# Minibinder design review: a Clostridium FMN reductase-like protein

The target was the NADPH-dependent FMN reductase-like domain-containing protein from Clostridium.

Target sequence: MKLYKLILYIMEDIDLGKRILIINSSFRKKNTYNVLLQIGQLLKRNNFDFEVINLFDYKIENCLGCRKCVIDGECYLKDDMNYLMKKMIDSSGIILSSPIYVGTISGKLKTMVDRTCMWYHRPELAGKPTLFVATTDATGIKETKKCFENIAVEWGTQRAGFIARSSRNITSPVQERELSQFLKLLNEKKGYYKPSLIEINIFQVQKVLALKTNERDKLFWHDRGWLDKDYYYDCKMNLMKKIFSKAIFRLLYKKV

Starting binder sequence: MTQPEYFKELLREMLERLRRMGFGRAAAREAAADAIELMRTLMGPDQPELERDMRQILRDHLA

Structure prediction before any mutation:
Amino acid sequence: MKLYKLILYIMEDIDLGKRILIINSSFRKKNTYNVLLQIGQLLKRNNFDFEVINLFDYKIENCLGCRKCVIDGECYLKDDMNYLMKKMIDSSGIILSSPIYVGTISGKLKTMVDRTCMWYHRPELAGKPTLFVATTDATGIKETKKCFENIAVEWGTQRAGFIARSSRNITSPVQERELSQFLKLLNEKKGYYKPSLIEINIFQVQKVLALKTNERDKLFWHDRGWLDKDYYYDCKMNLMKKIFSKAIFRLLYKKV
Amino acid sequence: MTQPEYFKELLREMLERLRRMGFGRAAAREAAADAIELMRTLMGPDQPELERDMRQILRDHLA
């Protein structure tokens, strides 16, 4: 590699540390896309760069359920998913967006999410702020919010807010206050995050699995310093939540 | 271990840790509320028999 290409590559990595990745799962550049552009302009005003990924521009094969990504550390499907995962890992924060189809996130977004099953075991996105965006003509907002929150829990990301637009308010501009939690977390306010009891439970389940079932996962957890922790990072956990976390670990470690 | 047994054992473990640390009745009640909240989140909100059993575990601890 020539020196100037290495320098440019290093400079891109520095810039990627301040870049928000916006994942658009809609095909048409209509309601969902327009909401995302408004969010992008608000991010720029707050000194964050952004990149929009239109999922339909990428080849994303259906997960085959073979579990090779978990067992071997790699998915062998030849498509764009490794590229997308690297961009997500390298970002400072993620925005997941979807139109609501049949009461939940789009099939295209779910297809991408299905390909991330290794991140349950090796949580590459742990502690990364994730904002959710949904648009609908009718109903399904509550159900879709739950779906997004379940994704964040599985990834170990910070649930950083939910922006919804329906036919009733699609013309209402996105307000900066709707991003306030996301911006706070992006500005190194990780201590403000209050993990839920289920997030803490999932952390300890993942840790026990790493310790007892898979050397690749154990090394990943060791390298991050999580094996003796109550959560992925220092955050707002009172004494009761710390006791809760330790109790889960002790109970599961004896049983697995 | 069945899922209902998990939540009962979790509560017992939390209560024992609180006792060893010298915490009193208020902390024990908070622990039970937390364990029940997790149970409702993972199993759904309509678990009256399991919730009754978990509340009995608390009462036995406080006795």

All structures and binding outcomes described here were predicted by computation, not measured.

## Helix 1 and the target's M240 to R250 stretch

Round 1 made the substitution L18Y in the binder's first helix, and it came out behind the starting design in the prediction. Leucine had rested against the target's M240 and I243, whereas the tyrosine variant could not be placed with confidence. A larger ring with a polar tip probably suited this nonpolar patch poorly.

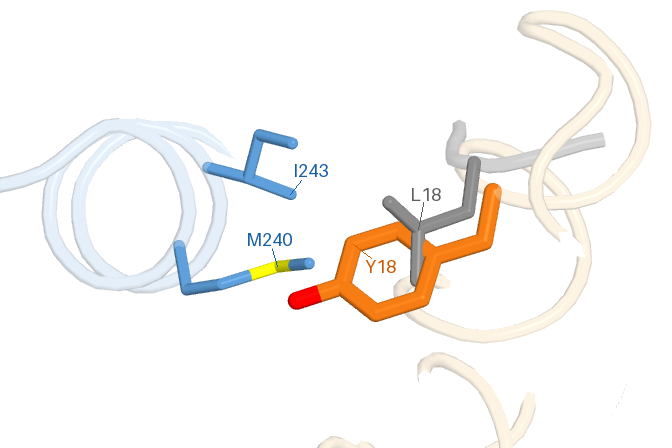
Binder L18Y beside target M240 and I243, with the old side chain in gray, the new one in orange and target residues in blue. Only one of the repeated predictions is pictured each time, with dashes for its possible hydrogen bonds; the discussion ignores those that don't recur across predictions.

E13K, in round 2, was predicted to diminish binding greatly. The helix 1 glutamate had touched the target's A247 and formed a salt bridge with its R250. With lysine, no reliable binding arrangement emerged, plausibly because a positive charge now faced that arginine.

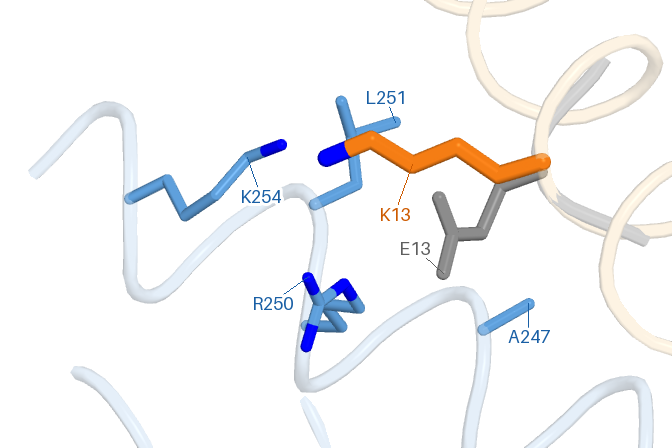
Binder E13K, laid onto the earlier design's pose, with target A247, R250, L251 and K254.

In round 3, R17D made predicted binding stronger. The binder's arginine had lain along the target's I243, K246 and A247, but its charge sat close to the like charge of target R250. Aspartate gave up that packing and formed a salt bridge with R250, so turning repulsion into attraction was the likely benefit. Elsewhere, binder E9 gained a salt bridge to target K255, and binder E13 kept its charge pairing with R250 while losing the packing. R17D was carried forward in the running best.

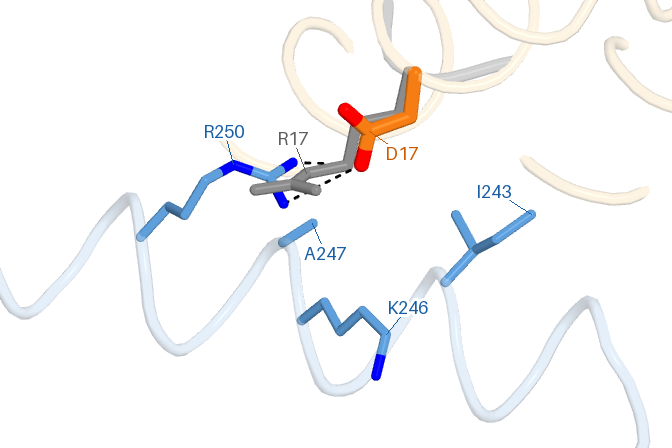
Binder R17D among target I243, K246, A247 and R250.

## The two-helix face and its edges

Round 4 combined M14Q in helix 1 with L38F in helix 2, and the result was expected to be a weaker binder. Glutamine kept methionine's contact with target F244 but lost I243. Phenylalanine retained leucine's target partners, I198, N201 and F244, and added L197, while binder A31 and D34 lost their packing and E9 its salt bridge. Either polarity in a greasy site or excess bulk could have been responsible.

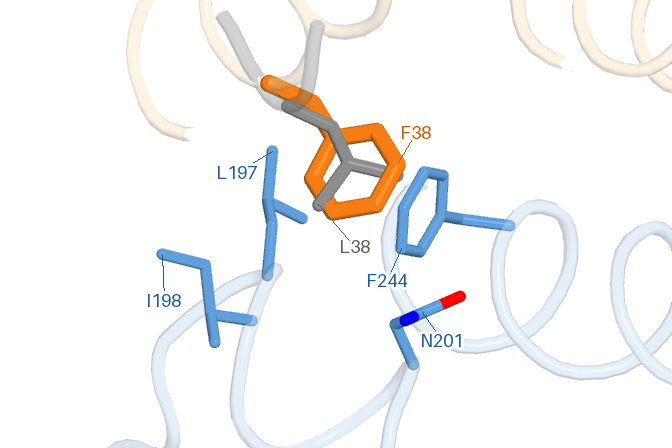
Binder L38F with target L197, I198, N201 and F244.

The helix 2 substitution D34W, in round 5, was predicted to destabilize the complex. Aspartate had touched only the target's L197, and tryptophan reached M240 and K241 as well. The broader contact did not explain the setback, although the salt bridge from binder E9 to target K255 disappeared.

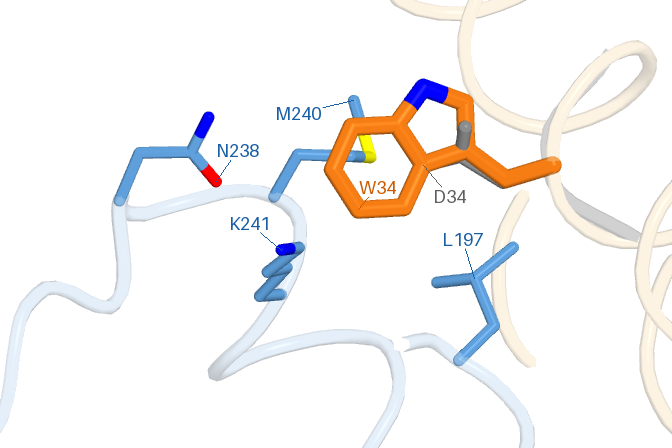
Binder D34W near target L197, N238, M240 and K241.

Round 6 placed M1D at the binder's N-terminus, and predicted binding was weaker. Methionine had leaned on the target's L251 and K255, while aspartate made no lasting contact. Even with a lysine nearby, a long nonpolar side chain seemed more useful here than a short acidic one.

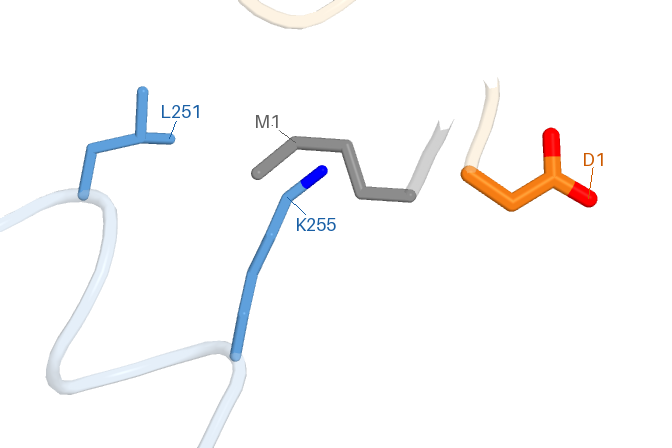
Binder M1D with target L251 and K255.

## Helix 1 and the target's F244 to K255 stretch

L10M came out far behind the running best in the prediction for round 7. The binder's leucine had nestled among target F244, A247 and I248, and the methionine variant had no dependable pose. Both residues are hydrophobic and similar in size, which suggested that leucine's branched shape mattered.

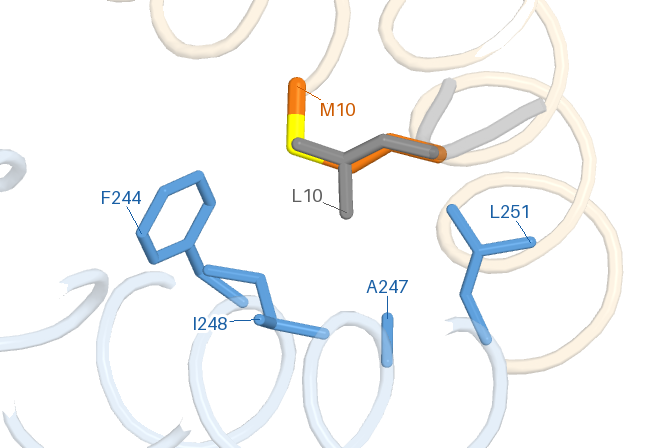
Binder L10M facing target F244, A247, I248 and L251.

Round 8 tried L10F at the same position, and predicted binding was much weaker. Leucine's fit against target F244, A247 and I248 again gave way to an uncertain placement. A rigid aromatic ring may have been too large or too flat for the space.

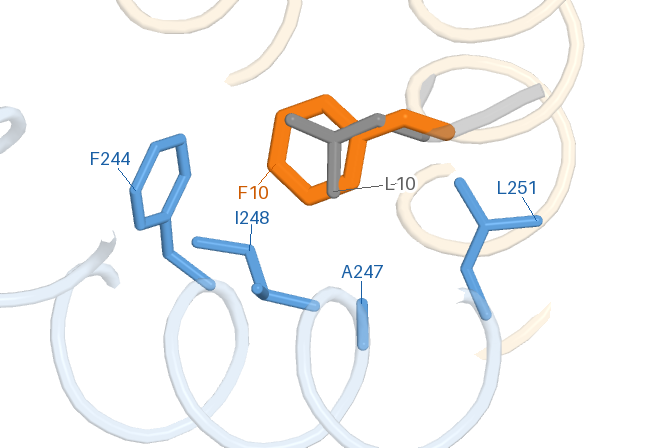
Binder L10F with target F244, A247, I248 and L251.

Y6L and E9D, made together in round 9, were predicted to diminish binding. The binder's tyrosine had hydrogen-bonded to target N201 and lain against L251 and L252. Leucine touched the target's L251 and K255 but lost both L252 and the hydrogen bond. At binder position 9, the shorter aspartate still met L251 but no longer formed a salt bridge with K255. Each substitution removed a polar interaction, and their costs could not be separated.

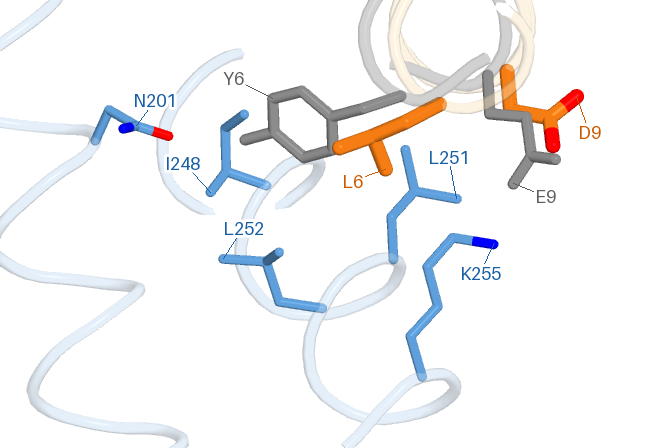
Binder Y6L and E9D with target N201, I248, L251, L252 and K255.

## The helix 2 rim and the surface around target N201

With A27V in round 10, the design was expected to be a weaker binder. Alanine and valine alike only grazed the target's M240, so the local contacts offered little explanation. Binder E30 did lose its contact with M240, perhaps because valine, which favors helices less than alanine does, disturbed this part of helix 2.

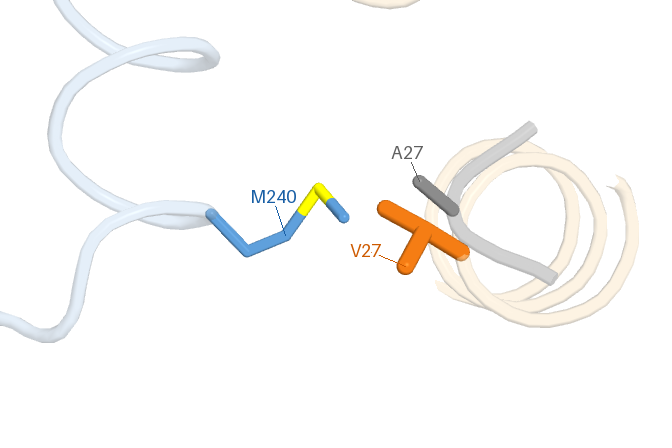
Binder A27V next to target M240.

Round 11 paired Y6H with L38E and was predicted to destabilize the complex severely. Both original binder residues had met target N201, with Y6 also covering the target's L251 and L252, and L38 its I198 and F244. The variant could not be positioned reliably. Burying a charge at position 38 was a plausible cost, as was shortening the ring's reach at position 6, but neither was tested alone.

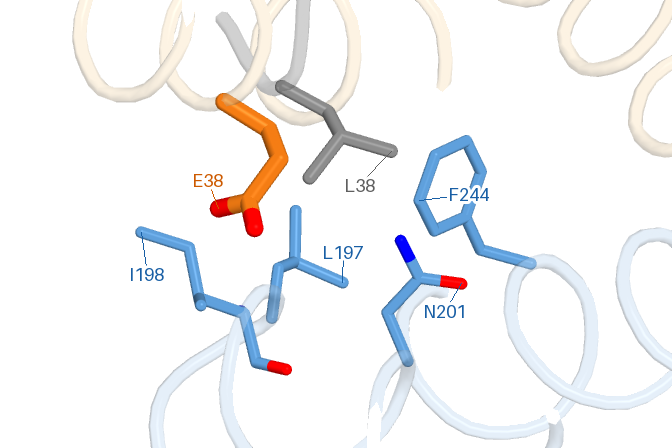
Binder L38E among target L197, I198, N201 and F244.

## Around target F244 and I243

In round 12, L10W left predicted binding far weaker. No trustworthy pose replaced leucine's contacts with target F244, A247 and I248. Methionine, phenylalanine and tryptophan had now all fared badly, suggesting a closely fitted site where hydrophobicity alone was not enough.

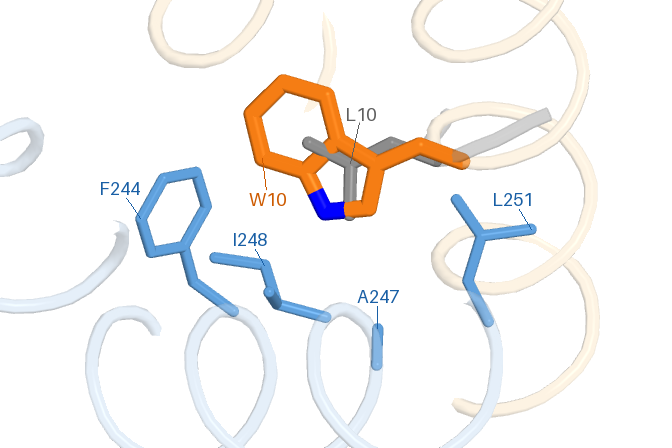
Binder L10W, laid onto the earlier design's pose, with target F244, A247, I248 and L251.

Round 13 introduced M14V, which was predicted to boost binding greatly. Methionine had touched the target's I243 and F244, and valine touched only F244. The surroundings also rearranged: binder D34 and A35 came into contact with F244, while binder L38 left it and E37 left target L197. The shorter side chain may have let F244 settle more snugly between the two helices. M14V joined R17D in the running best.

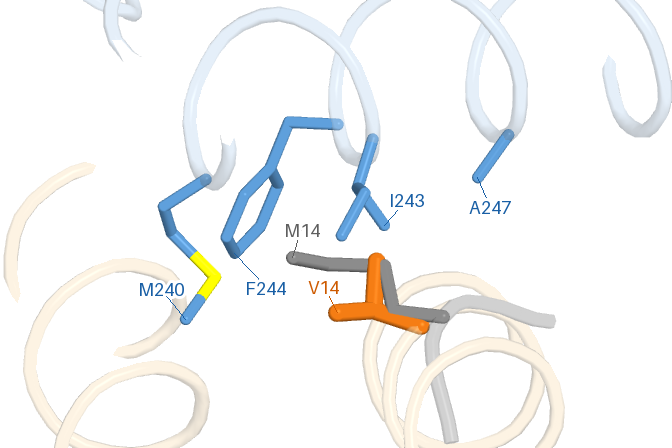
Binder M14V with target M240, I243, F244 and A247.

V14I and M21V, in round 14, together came out far behind in the prediction. Isoleucine still met target F244, but binder L10 lost its contact with that ring. At binder position 21, valine made no steady contact where methionine had reached target I243. Crowding at position 14, lost reach at position 21, or both could have accounted for the drop.

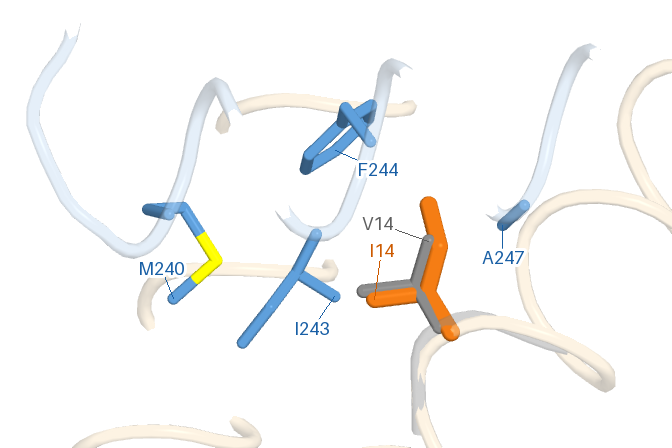
Binder V14I with target M240, I243, F244 and A247.

## Across the target face from I198 to R250

Round 15 combined E13Q and D17S, giving what was expected to be a much weaker binder. Both acidic binder residues had formed salt bridges with target R250. With neutral replacements, the binder adopted a different pose: Q13 lay against the target's I198, N201 and F244, and S17 hydrogen-bonded to its N201 and touched L252. Some negative charge facing R250 apparently helped hold helix 1 in register.

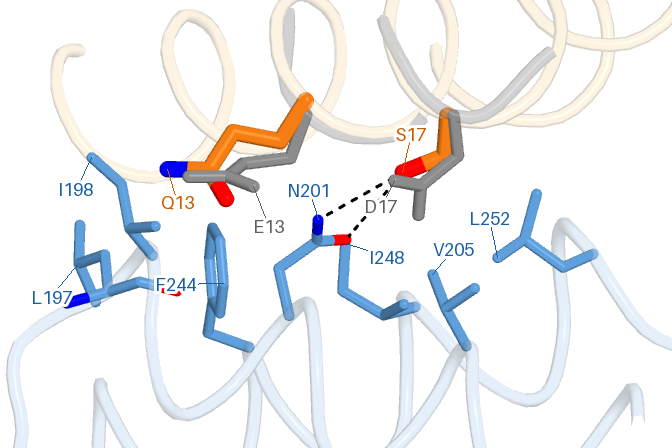
Binder E13Q and D17S, with the old binder laid onto the new pose, near target I198, N201, F244 and L252.

Predicted binding was far weaker with A35M in round 16. This helix 2 position contacted target F244 both before and after. Binder D17 and L38 gained packing, but D34 lost target F244 and E30 lost target M240. The longer side chain probably intruded on room that alanine had left for F244.

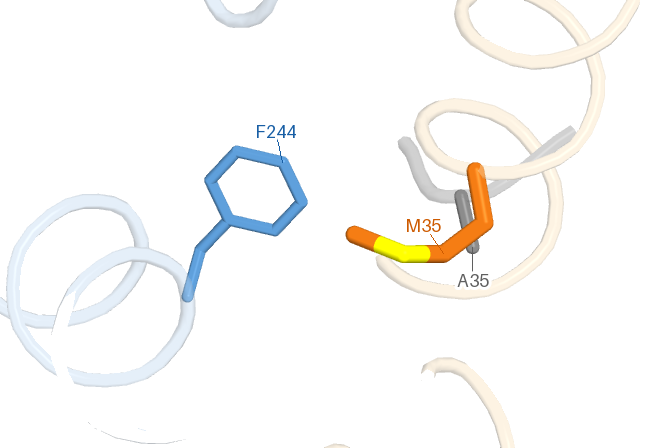
Binder A35M beside target F244.

M21R, in round 17, came out about level with the running best in the prediction and was not carried forward. Arginine preserved methionine's contact with target I243, presumably through the nonpolar stem of its side chain. Binder L10 and E13 gained contact with target L251, and D17 with I243, to no clear benefit. Length seemed to matter more than charge at this end of helix 1.

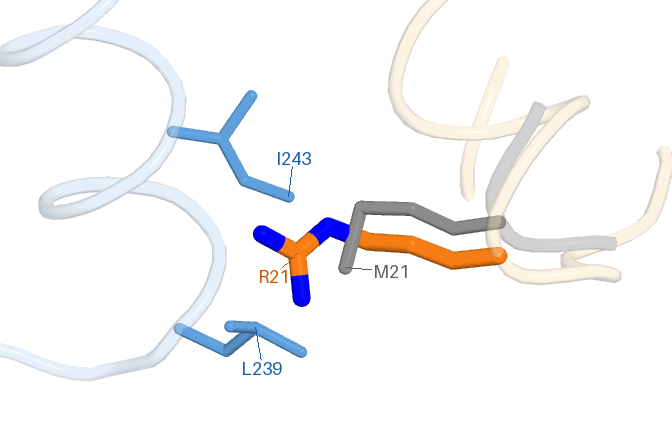
Binder M21R with target L239 and I243.

Round 18 brought E13I and L42V together, and the pair was predicted to stabilize the complex. Isoleucine traded glutamate's salt bridge with target R250 for nonpolar contact with the target's A247 and L251, while binder D17 continued to pair with R250. In helix 2, valine only brushed target I198, where leucine had sat more firmly, and binder A31 gained contact with target F244. The new packing at position 13 was a plausible contributor, but neither substitution was isolated. Both were kept.

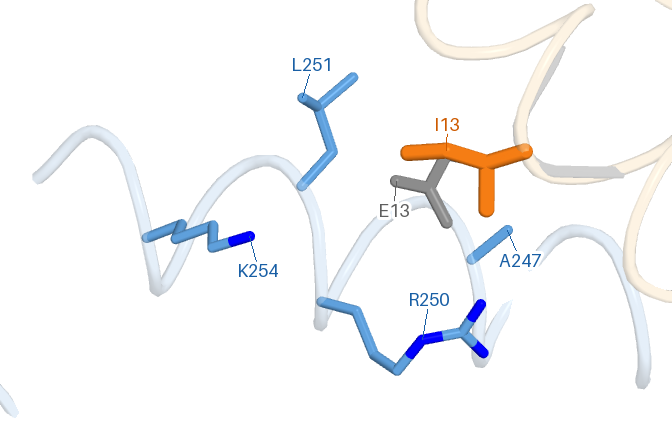
Binder E13I with target A247, R250, L251 and K254.

## The whole interface

The best design overall carried E13I, V14 from M14V, R17D and L42V. It came out far ahead of the start in the prediction, with a confidently modelled interface.

Final binder sequence: MTQPEYFKELLRIVLEDLRRMGFGRAAAREAAADAIELMRTVMGPDQPELERDMRQILRDHLA

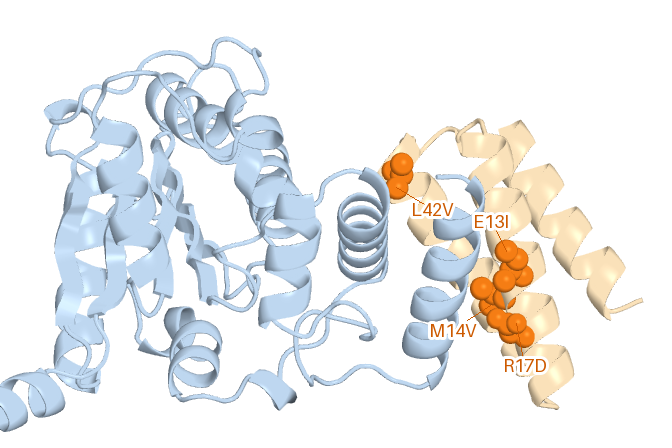
The final complex, with the target in pale blue, the binder in pale orange and side chains that differ from the start as orange spheres.

The predictions favored a binder that enclosed the target's F244 with closely fitted nonpolar side chains: leucine at position 10, valine at 14 and alanine at 35, supported by A31 and D34. Around that core, they favored binder L18 against target M240, L38 against the target's L197, I198 and N201, and a long side chain at 21 reaching target I243. The preferred designs also kept binder Y6, hydrogen-bonded to target N201, and M1 and E9 beside target L251.

Opposite target R250, the predictions favored aspartate at binder position 17. With that in place, position 13 could be isoleucine, at least alongside L42V. They argued against positive charge at 13 or 17, leaving neither position acidic, and replacing L10. Extra bulk at 18, 27, 34 or 35 and an acid at position 1 were also disfavored, as were polar residues at 14 or 38, though those were tested only in paired substitutions. On this surface, predicted binding appeared to depend more on fit and charge pairing than on how much of the target a side chain touched.